A tyrosine on a strand of the target, a PqqD family protein from Bacillota, marks the site where this 116-residue nanobody sits. Beside that strand lie hydrophobic side chains and a helix bearing two acidic residues.

Target sequence: MRLKDNLVLRKVAGQFVIVPVGKRVQEIPNTVYISSSAAFLWDYMKENEFTEEILTDKIMEHYTGVTRETVQEDIRQFLDVLRKNRILEKEPGESEPEGGTVRVVIRK

Starting nanobody: EVQLQASGGGLVQAGGSLRLSCAASRSISSFKTLGWYRQAPGKQRELVASITRADIIVYPDSVKGRFAISRDNAENTVYLQMNSLKPEDTAVYYCNTIDLSGREFWGQGTQVTVSS

Computed backbone of the complex, before any changes:
Amino acid sequence: MRLKDNLVLRKVAGQFVIVPVGKRVQEIPNTVYISSSAAFLWDYMKENEFTEEILTDKIMEHYTGVTRETVQEDIRQFLDVLRKNRILEKEPGESEPEGGTVRVVIRK
Amino acid sequence: EVQLQASGGGLVQAGGSLRLSCAASRSISSFKTLGWYRQAPGKQRELVASITRADIIVYPDSVKGRFAISRDNAENTVYLQMNSLKPEDTAVYYCNTIDLSGREFWGQGTQVTVSS
Repeated sequence: MRLKDNLVLRKVAGQFVIVPVGKRVQEIPNTVYISSSAAFLWDYMKENEFTEEILTDKIMEHYTGVTRETVQEDIRQFLDVLRKNRILEKEPGESEPEGGTVRVVIRK
Repeated sequence: EVQLQASGGGLVQAGGSLRLSCAASRSISSFKTLGWYRQAPGKQRELVASITRADIIVYPDSVKGRFAISRDNAENTVYLQMNSLKPEDTAVYYCNTIDLSGREFWGQGTQVTVSS
């Protein structure tokens, strides 16, 4: 997985917010605020390809008092929010969200 | 099952504020997602705010900067602070939860009416 380009993280009124810039302004319809732990992951994610496992490991290395199981679920939810809000790049060879060979119906 | 009780709606003048509350019948700390939705007459139900267990928050542009979702795990309550209210915010507001298995639960709505 990889973040789209033209996204910046800003701290506004004590909150971390993902700010689309350039071409992303028209693509991303919702405002997403993230936690400080997600902002920590963002610093890695903006420069690197990543997986759920990589991000889970980074939280487990950096934070104490958490279980791996809880962190994994929180990372899945975080990535799901990013995906639903068009913040993640599509993986190479991924089918369209409306379903695989159903791009056949798109040609209609 | 989970019971959700939304309250705090009412009639308010434009520019005013309201705070909605949603009390849950069980601990909200275990849900994946907590959210507020609204539906105006003749329109589809739309997201107003959502918050994940890890405090990832989403707002549509229509309420950005005016509304704030929060939760109190000790009180099993989700809140929606609504500021700078506009007549366009007039709707029935619903709270919603999604549990760890992906099941959705909806509260009854609370009416918000913003007069000019």

Residues are numbered sequentially along each chain, without an antibody numbering scheme. All structures are predictions, and the effect of each mutation is judged from a model's assessment of the interface, with nothing measured.

The tyrosine is the target's Tyr33. The nanobody's CDR2 runs alongside it, pairing backbone to backbone with Tyr33 and Thr31, and also reaches the helix that carries Asp74, Phe78 and Val81. From CDR1, Lys32 meets the target's Glu73 and Gln77. Each trial mutates the template, meaning the best design so far, and is compared with it.

Trial 1 is V58Y+Y59G. The binder's Val58 packs against the target's Asn30 and Val32, while Tyr59 pairs with the backbone of Thr31 and rests on Tyr33. Computed binding goes down sharply, and the model cannot place the variant reliably. A bulky ring at 58 may crowd the strand and a flexible glycine may loosen the pairing, but the two effects cannot be separated.

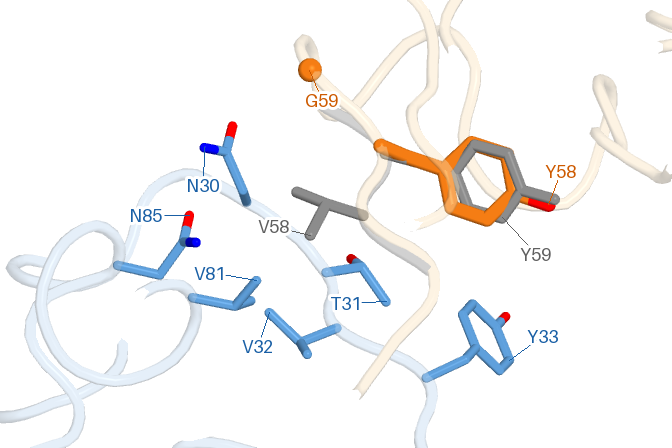
V58Y+Y59G overlaid on the template's pose near target Asn30, Thr31, Val32 and Tyr33, with old side chains gray, new ones orange and target residues blue. In every panel, a dashed line is a polar contact in that particular model; a bond that most other predictions lack is treated as absent in the text.

Trial 2, I56F, replaces the binder residue that nestles among the target's Ile34, Phe78 and Val81. The variant badly underperforms in silico and has no dependable pose. Phenylalanine is still hydrophobic, so its larger, flat ring is probably the wrong shape for this patch.

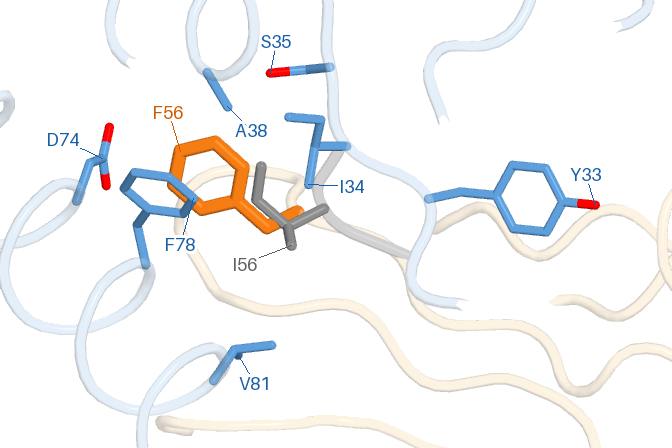
I56F with target Ile34, Phe78, Val81 and their neighbors.

Trial 3 combines R53L+I56L. The binder's Arg53 forms a salt bridge with the target's Asp74 and a hydrogen bond to the backbone of Thr70, and Ile56 occupies the hydrophobic patch. By the model, this variant is far less likely to bind, and its position is uncertain. Leucine cannot supply the charge at 53 and branches differently from isoleucine at 56, so either could be responsible.

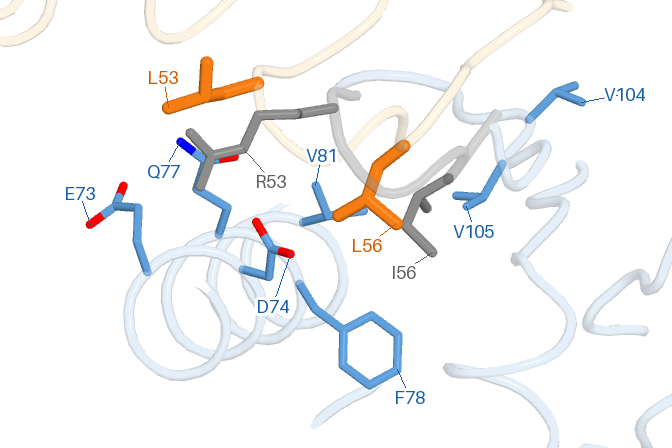
R53L+I56L with target Glu73, Asp74, Gln77, Phe78 and Val81.

Trial 4 is I57R+L100R. The binder's Ile57 pairs with the target's Tyr33 through its backbone, and Leu100 in CDR3 only grazes Glu73. Computed binding goes up, and the variant becomes the template with both mutations.

Arg57 keeps the backbone bond and adds packing against Tyr33, while Arg100 forms a salt bridge with Glu73. The target's Gln77 also gains hydrogen bonds from the binder's Thr33 and the backbone of Lys32, plus packing from Thr52. A long side chain lying on an aromatic ring and a positive charge facing an acid are both plausible gains, and this trial does not show which matters more.

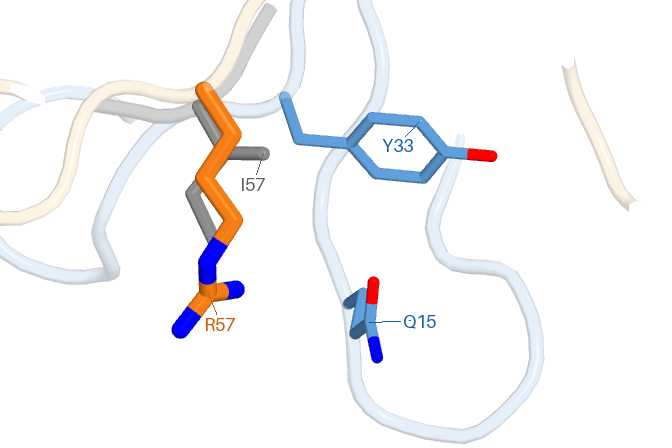
I57R beside target Gln15 and Tyr33.

Trial 5, Y59L, changes the binder tyrosine that pairs with the target's Thr31 and packs on Tyr33. It outperforms the template in silico, so Leu59 is carried forward with Arg57 and Arg100. Leucine makes the same backbone bond and the same packing contact, which leaves the gain unexplained, though the ring and hydroxyl appear dispensable. In this new template, Arg57 also hydrogen-bonds to the target's Gln15.

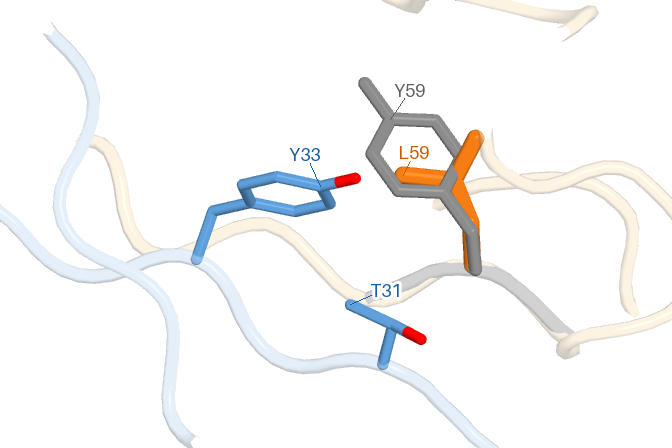
Y59L beside target Thr31 and Tyr33.

Trial 6 tests T33Q+I56H. The binder's Thr33 hydrogen-bonds to the target's Gln77, and Ile56 contacts Ile34, Phe78 and Val81. Computed binding goes down steeply, with no trustworthy placement. Histidine brings a polar ring to a nonpolar patch, and glutamine may be too long to reproduce the threonine's bond. Either would be a reasonable cause.

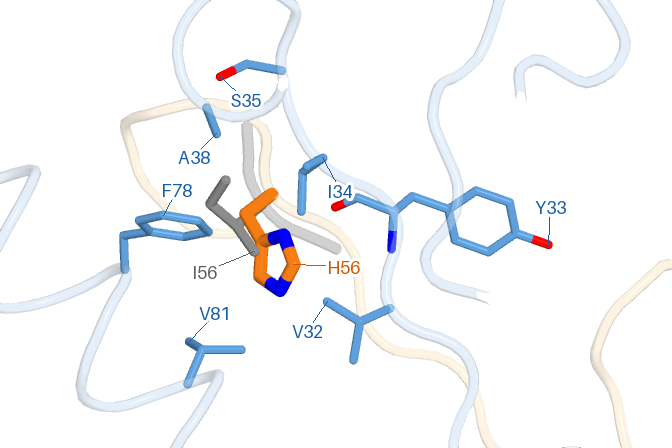
I56H overlaid on the template's pose among target Ile34, Phe78 and Val81.

Trial 7 is T33V+R57L. The binder's Thr33 bonds to the target's Gln77, while Arg57 bonds to Gln15 and both pairs with and packs on Tyr33. The model rates the variant much less likely to bind. Val33 now scarcely reaches Gln77, and Leu57 retains the Tyr33 contacts but loses Gln15. The missing hydroxyl, the missing charge or both may account for the drop.

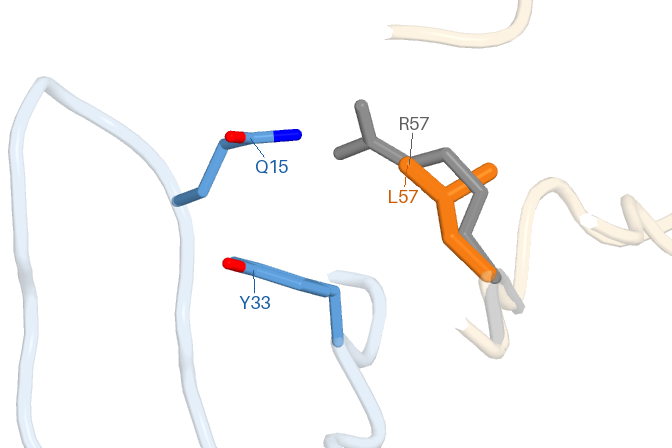
R57L beside target Gln15 and Tyr33.

In trial 8, T52I+V58L alters the binder's Thr52, which leans on the target's Gln77, and Val58, which leans on Asn30 and Val32. The pair underperforms in silico by a wide margin, and the model settles on no clear arrangement. Both replacements are larger, so crowding at one or both positions is a possible reason.

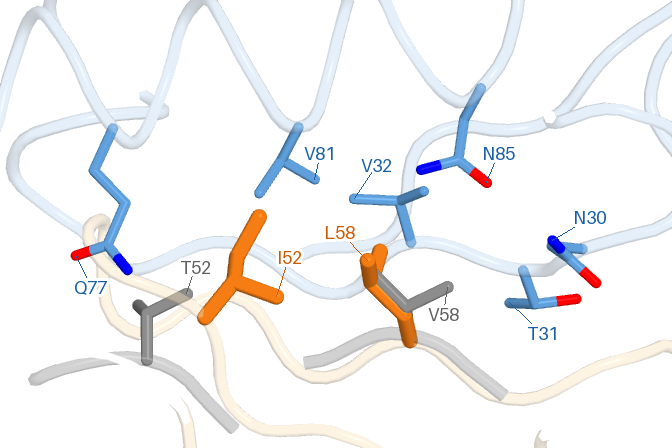
T52I+V58L overlaid on the template's pose near target Asn30, Val32, Gln77 and Val81.

Trial 9 is T52V+L59V. The binder's Thr52 packs against the target's Gln77, and Leu59 contacts Thr31 and Tyr33. Computed binding goes down a long way. Val59 keeps the leucine's contacts, and Val52 touches Val81 as well as Gln77. However, the binder's Lys32 and Thr33 lose their hydrogen bonds to Gln77, and Val58 comes away from Val32. The hydroxyl of Thr52 may help organize the region around Gln77, although this pair alone cannot establish that.

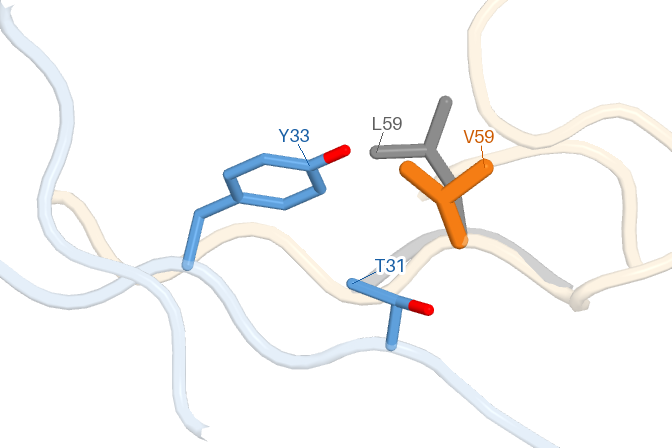
L59V, one of the trial 9 mutations, beside target Thr31 and Tyr33.

Trial 10 introduces T52F+R53F. In the template, the binder's Thr52 rests on the target's Gln77, and Arg53 forms salt bridges with both Glu73 and Asp74. Binding is far less likely by the model, which offers no reliable complex. The mutations add bulk against the helix and remove a charge that complements it, and either change could be costly.

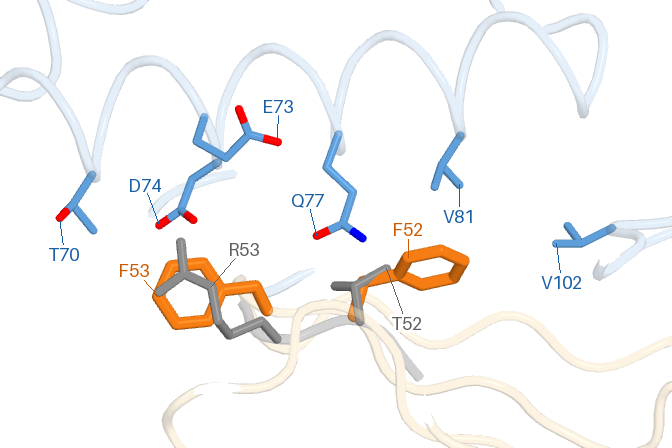
T52F+R53F with target Thr70, Glu73, Asp74, Gln77 and Val81.

Trial 11, R57K, exchanges the binder arginine that contacts the target's Gln15 and Tyr33. Computed binding is essentially unchanged, and the template keeps Arg57. Lysine preserves the backbone pairing and the packing on Tyr33 without bonding to Gln15. That hydrogen bond therefore seems optional when the side chain remains long and positively charged.

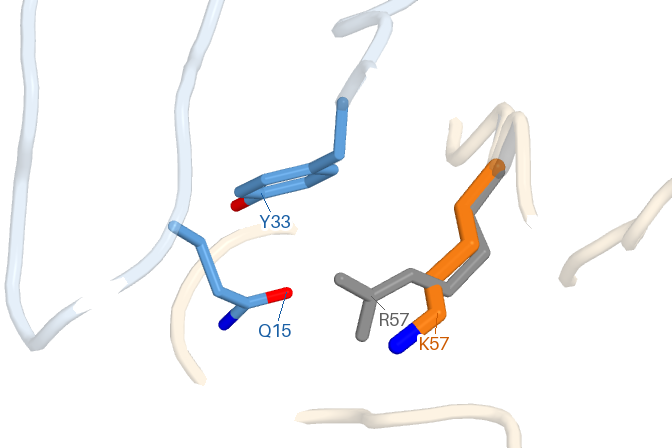
R57K beside target Gln15 and Tyr33.

Trial 12 is R53K+I56L, at the binder arginine that bridges the target's Glu73 and Asp74 and the isoleucine set against Ile34, Phe78 and Val81. The variant heavily underperforms in silico and cannot be positioned with confidence. Keeping a positive charge at 53 does not rescue a design carrying Leu56. This casts suspicion on the leucine, shared with trial 3, but lysine may also be a poor substitute for arginine's broad charged tip.

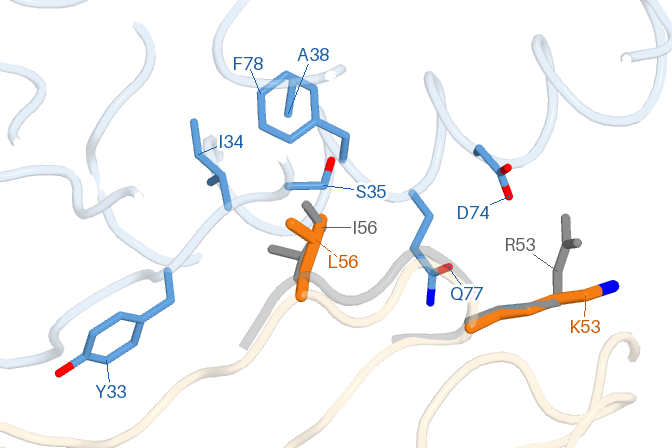
R53K+I56L overlaid on the template's pose near target Ile34, Asp74, Gln77 and Phe78.

Trial 13 makes the single mutation I56N, again where the binder meets the target's Ile34, Phe78 and Val81. Computed binding goes down drastically, and the pose becomes uncertain. Asparagine is near isoleucine in size, but its amide would have few hydrogen-bonding partners among these side chains. Together with the phenylalanine result, this suggests that the patch selects for both shape and nonpolar character.

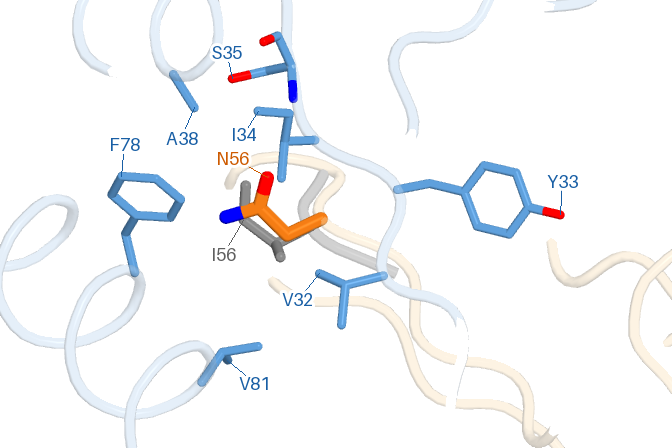
I56N overlaid on the template's pose among target Ile34, Phe78 and Val81.

Trial 14 pairs R53Y+V58T. The binder's Arg53 engages the target's Glu73 and Asp74, and Val58 packs on Asn30 and Val32. By the model, the variant is much less likely to bind, with no convincing placement. Tyrosine gives up the salt bridges, while threonine keeps valine's shape but sets a hydroxyl near the nonpolar Val32. Their separate costs are unknown.

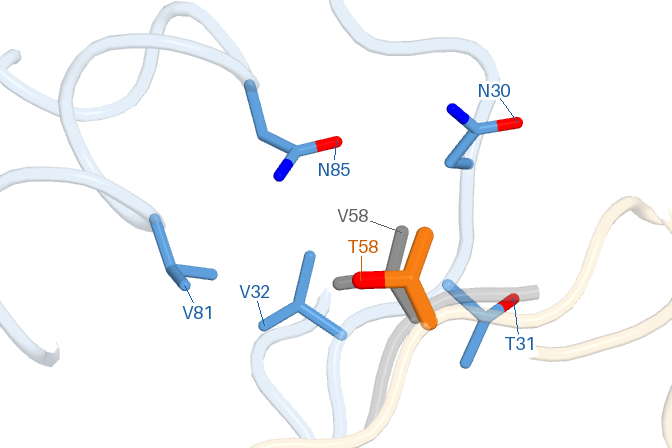
V58T near target Asn30, Thr31 and Val32.

Trial 15, R57F, puts an aromatic ring where the binder's arginine lies on the target's Tyr33 and bonds to Gln15. It underperforms severely in silico, and no reliable pose emerges. Stacking against the tyrosine might seem attractive, but a rigid, uncharged ring apparently cannot stand in for the flexible, charged chains of arginine and lysine.

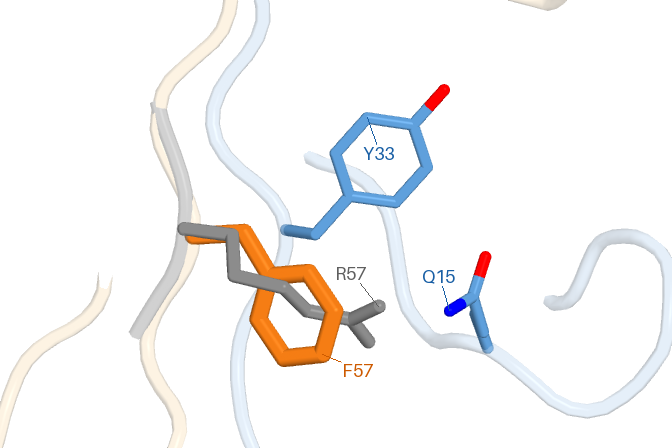
R57F beside target Gln15 and Tyr33.

Trial 16 is L59V alone, at the binder leucine that pairs with the target's Thr31 and packs on Tyr33. Computed binding holds about level, and Leu59 stays in the template. Valine keeps both contacts, though the neighboring Val58 no longer packs on the target's Val32. Since this mutation is tolerated, the large drop in trial 9 probably comes from T52V, either by itself or in combination with it.

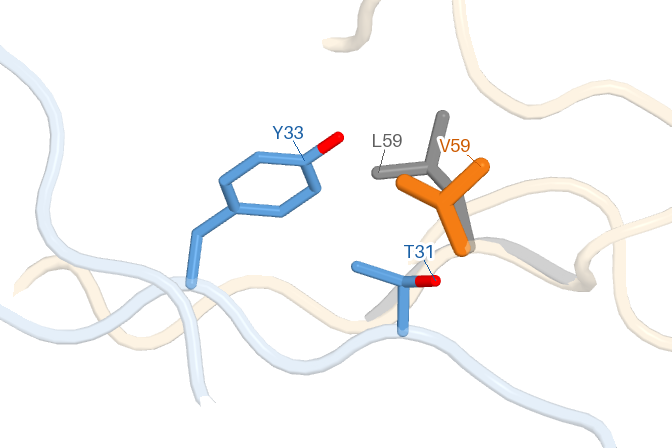
L59V as a single mutation, beside target Thr31 and Tyr33.

Trial 17, D55Y, changes a binder aspartate that only brushes the target's Tyr33, Ile34 and Ser35. The model finds the variant less likely to bind. Tyr55 makes just a glancing contact with Tyr33, so its extra bulk adds no real packing. Such faint contacts do not explain the loss, and the aspartate may instead help shape the CDR2 turn.

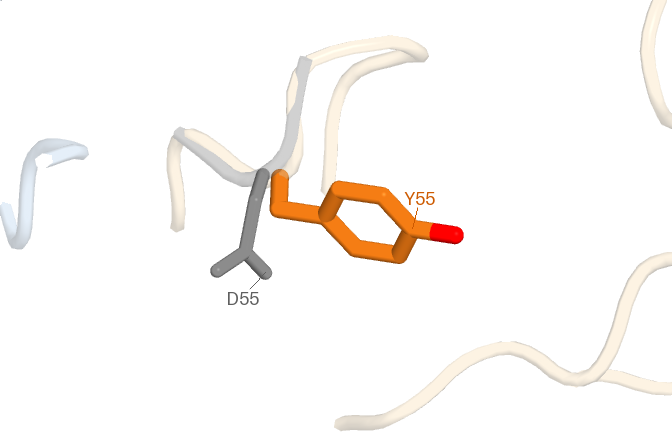
D55Y, with no target residue close enough to be drawn.

Trial 18 is R57M, replacing the binder arginine that contacts the target's Gln15 and Tyr33. Computed binding goes down, though less than with phenylalanine. Methionine keeps the backbone bond and the Tyr33 packing and lacks the Gln15 bond, just as lysine does. Because lysine holds level and methionine does not, positive charge is the likely difference, perhaps through attraction to the tyrosine ring.

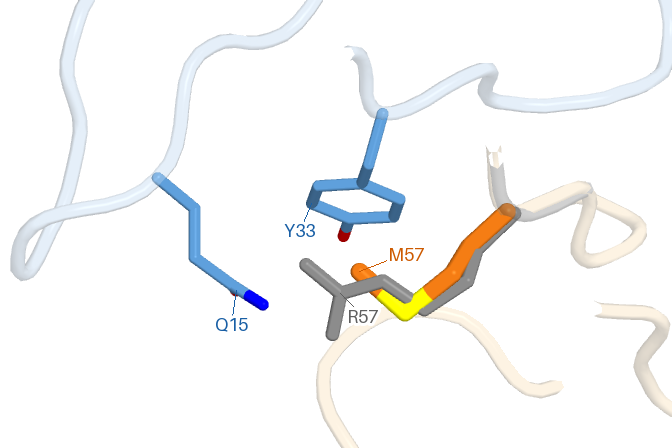
R57M beside target Gln15 and Tyr33.

Trial 19 combines D55S+L59T. The binder's Asp55 lies at the fringe of the target's Tyr33, Ile34 and Ser35, and Leu59 pairs with Thr31 and packs on Tyr33. The variant greatly underperforms in silico, and its placement is unresolved. Serine may disturb the turn, or threonine may be too polar for a position where valine is accepted.

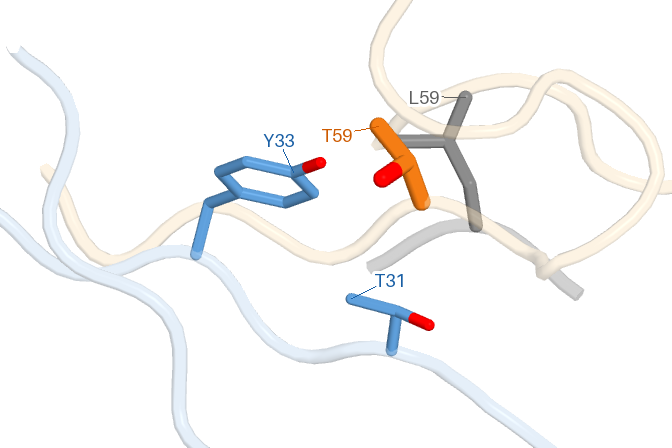
L59T beside target Thr31 and Tyr33.

The best design overall is the trial 5 template, carrying I57R+Y59L+L100R. By the model it is far more likely to bind than the starting nanobody, and its interface is predicted with confidence. The framework contributes too, with the binder's Asp61 hydrogen-bonding to the target's Pro29 and Thr31, and Lys64 packing on Thr31.

Final nanobody: EVQLQASGGGLVQAGGSLRLSCAASRSISSFKTLGWYRQAPGKQRELVASITRADIRVLPDSVKGRFAISRDNAENTVYLQMNSLKPEDTAVYYCNTIDRSGREFWGQGTQVTVSS

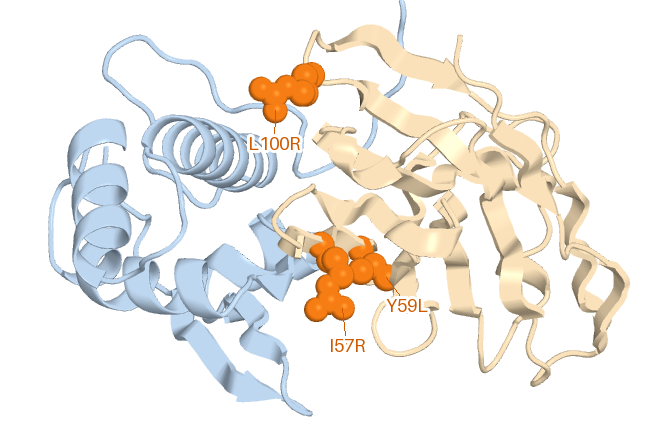
The whole final complex, with the target pale blue, the binder pale orange and side chains that differ from the start as orange spheres.

The predictions favor a binder whose CDR2 pairs with the target's strand at Thr31 and Tyr33 and sets Ile56 against Ile34, Phe78 and Val81. Every variant that replaces this isoleucine fares much worse, with phenylalanine and asparagine each sufficient alone. Beside the target's Tyr33, position 57 does best with a long, positive side chain, arginine or lysine, and position 59 with an aliphatic one, leucine or valine. Val58 between them is best retained, although its replacements appear only alongside other mutations.

Along the helix, the predictions favor positive charge facing the target's Glu73 and Asp74, supplied by Arg53 and Arg100, and the small polar Thr33 and Thr52 next to Gln77. Support for these choices comes from paired mutations, so their individual weights are less certain. The changes to avoid are a ring or polar group at 56, an uncharged side chain at 57, tyrosine in place of Asp55, and probably the loss of Arg53 or of either threonine's hydroxyl.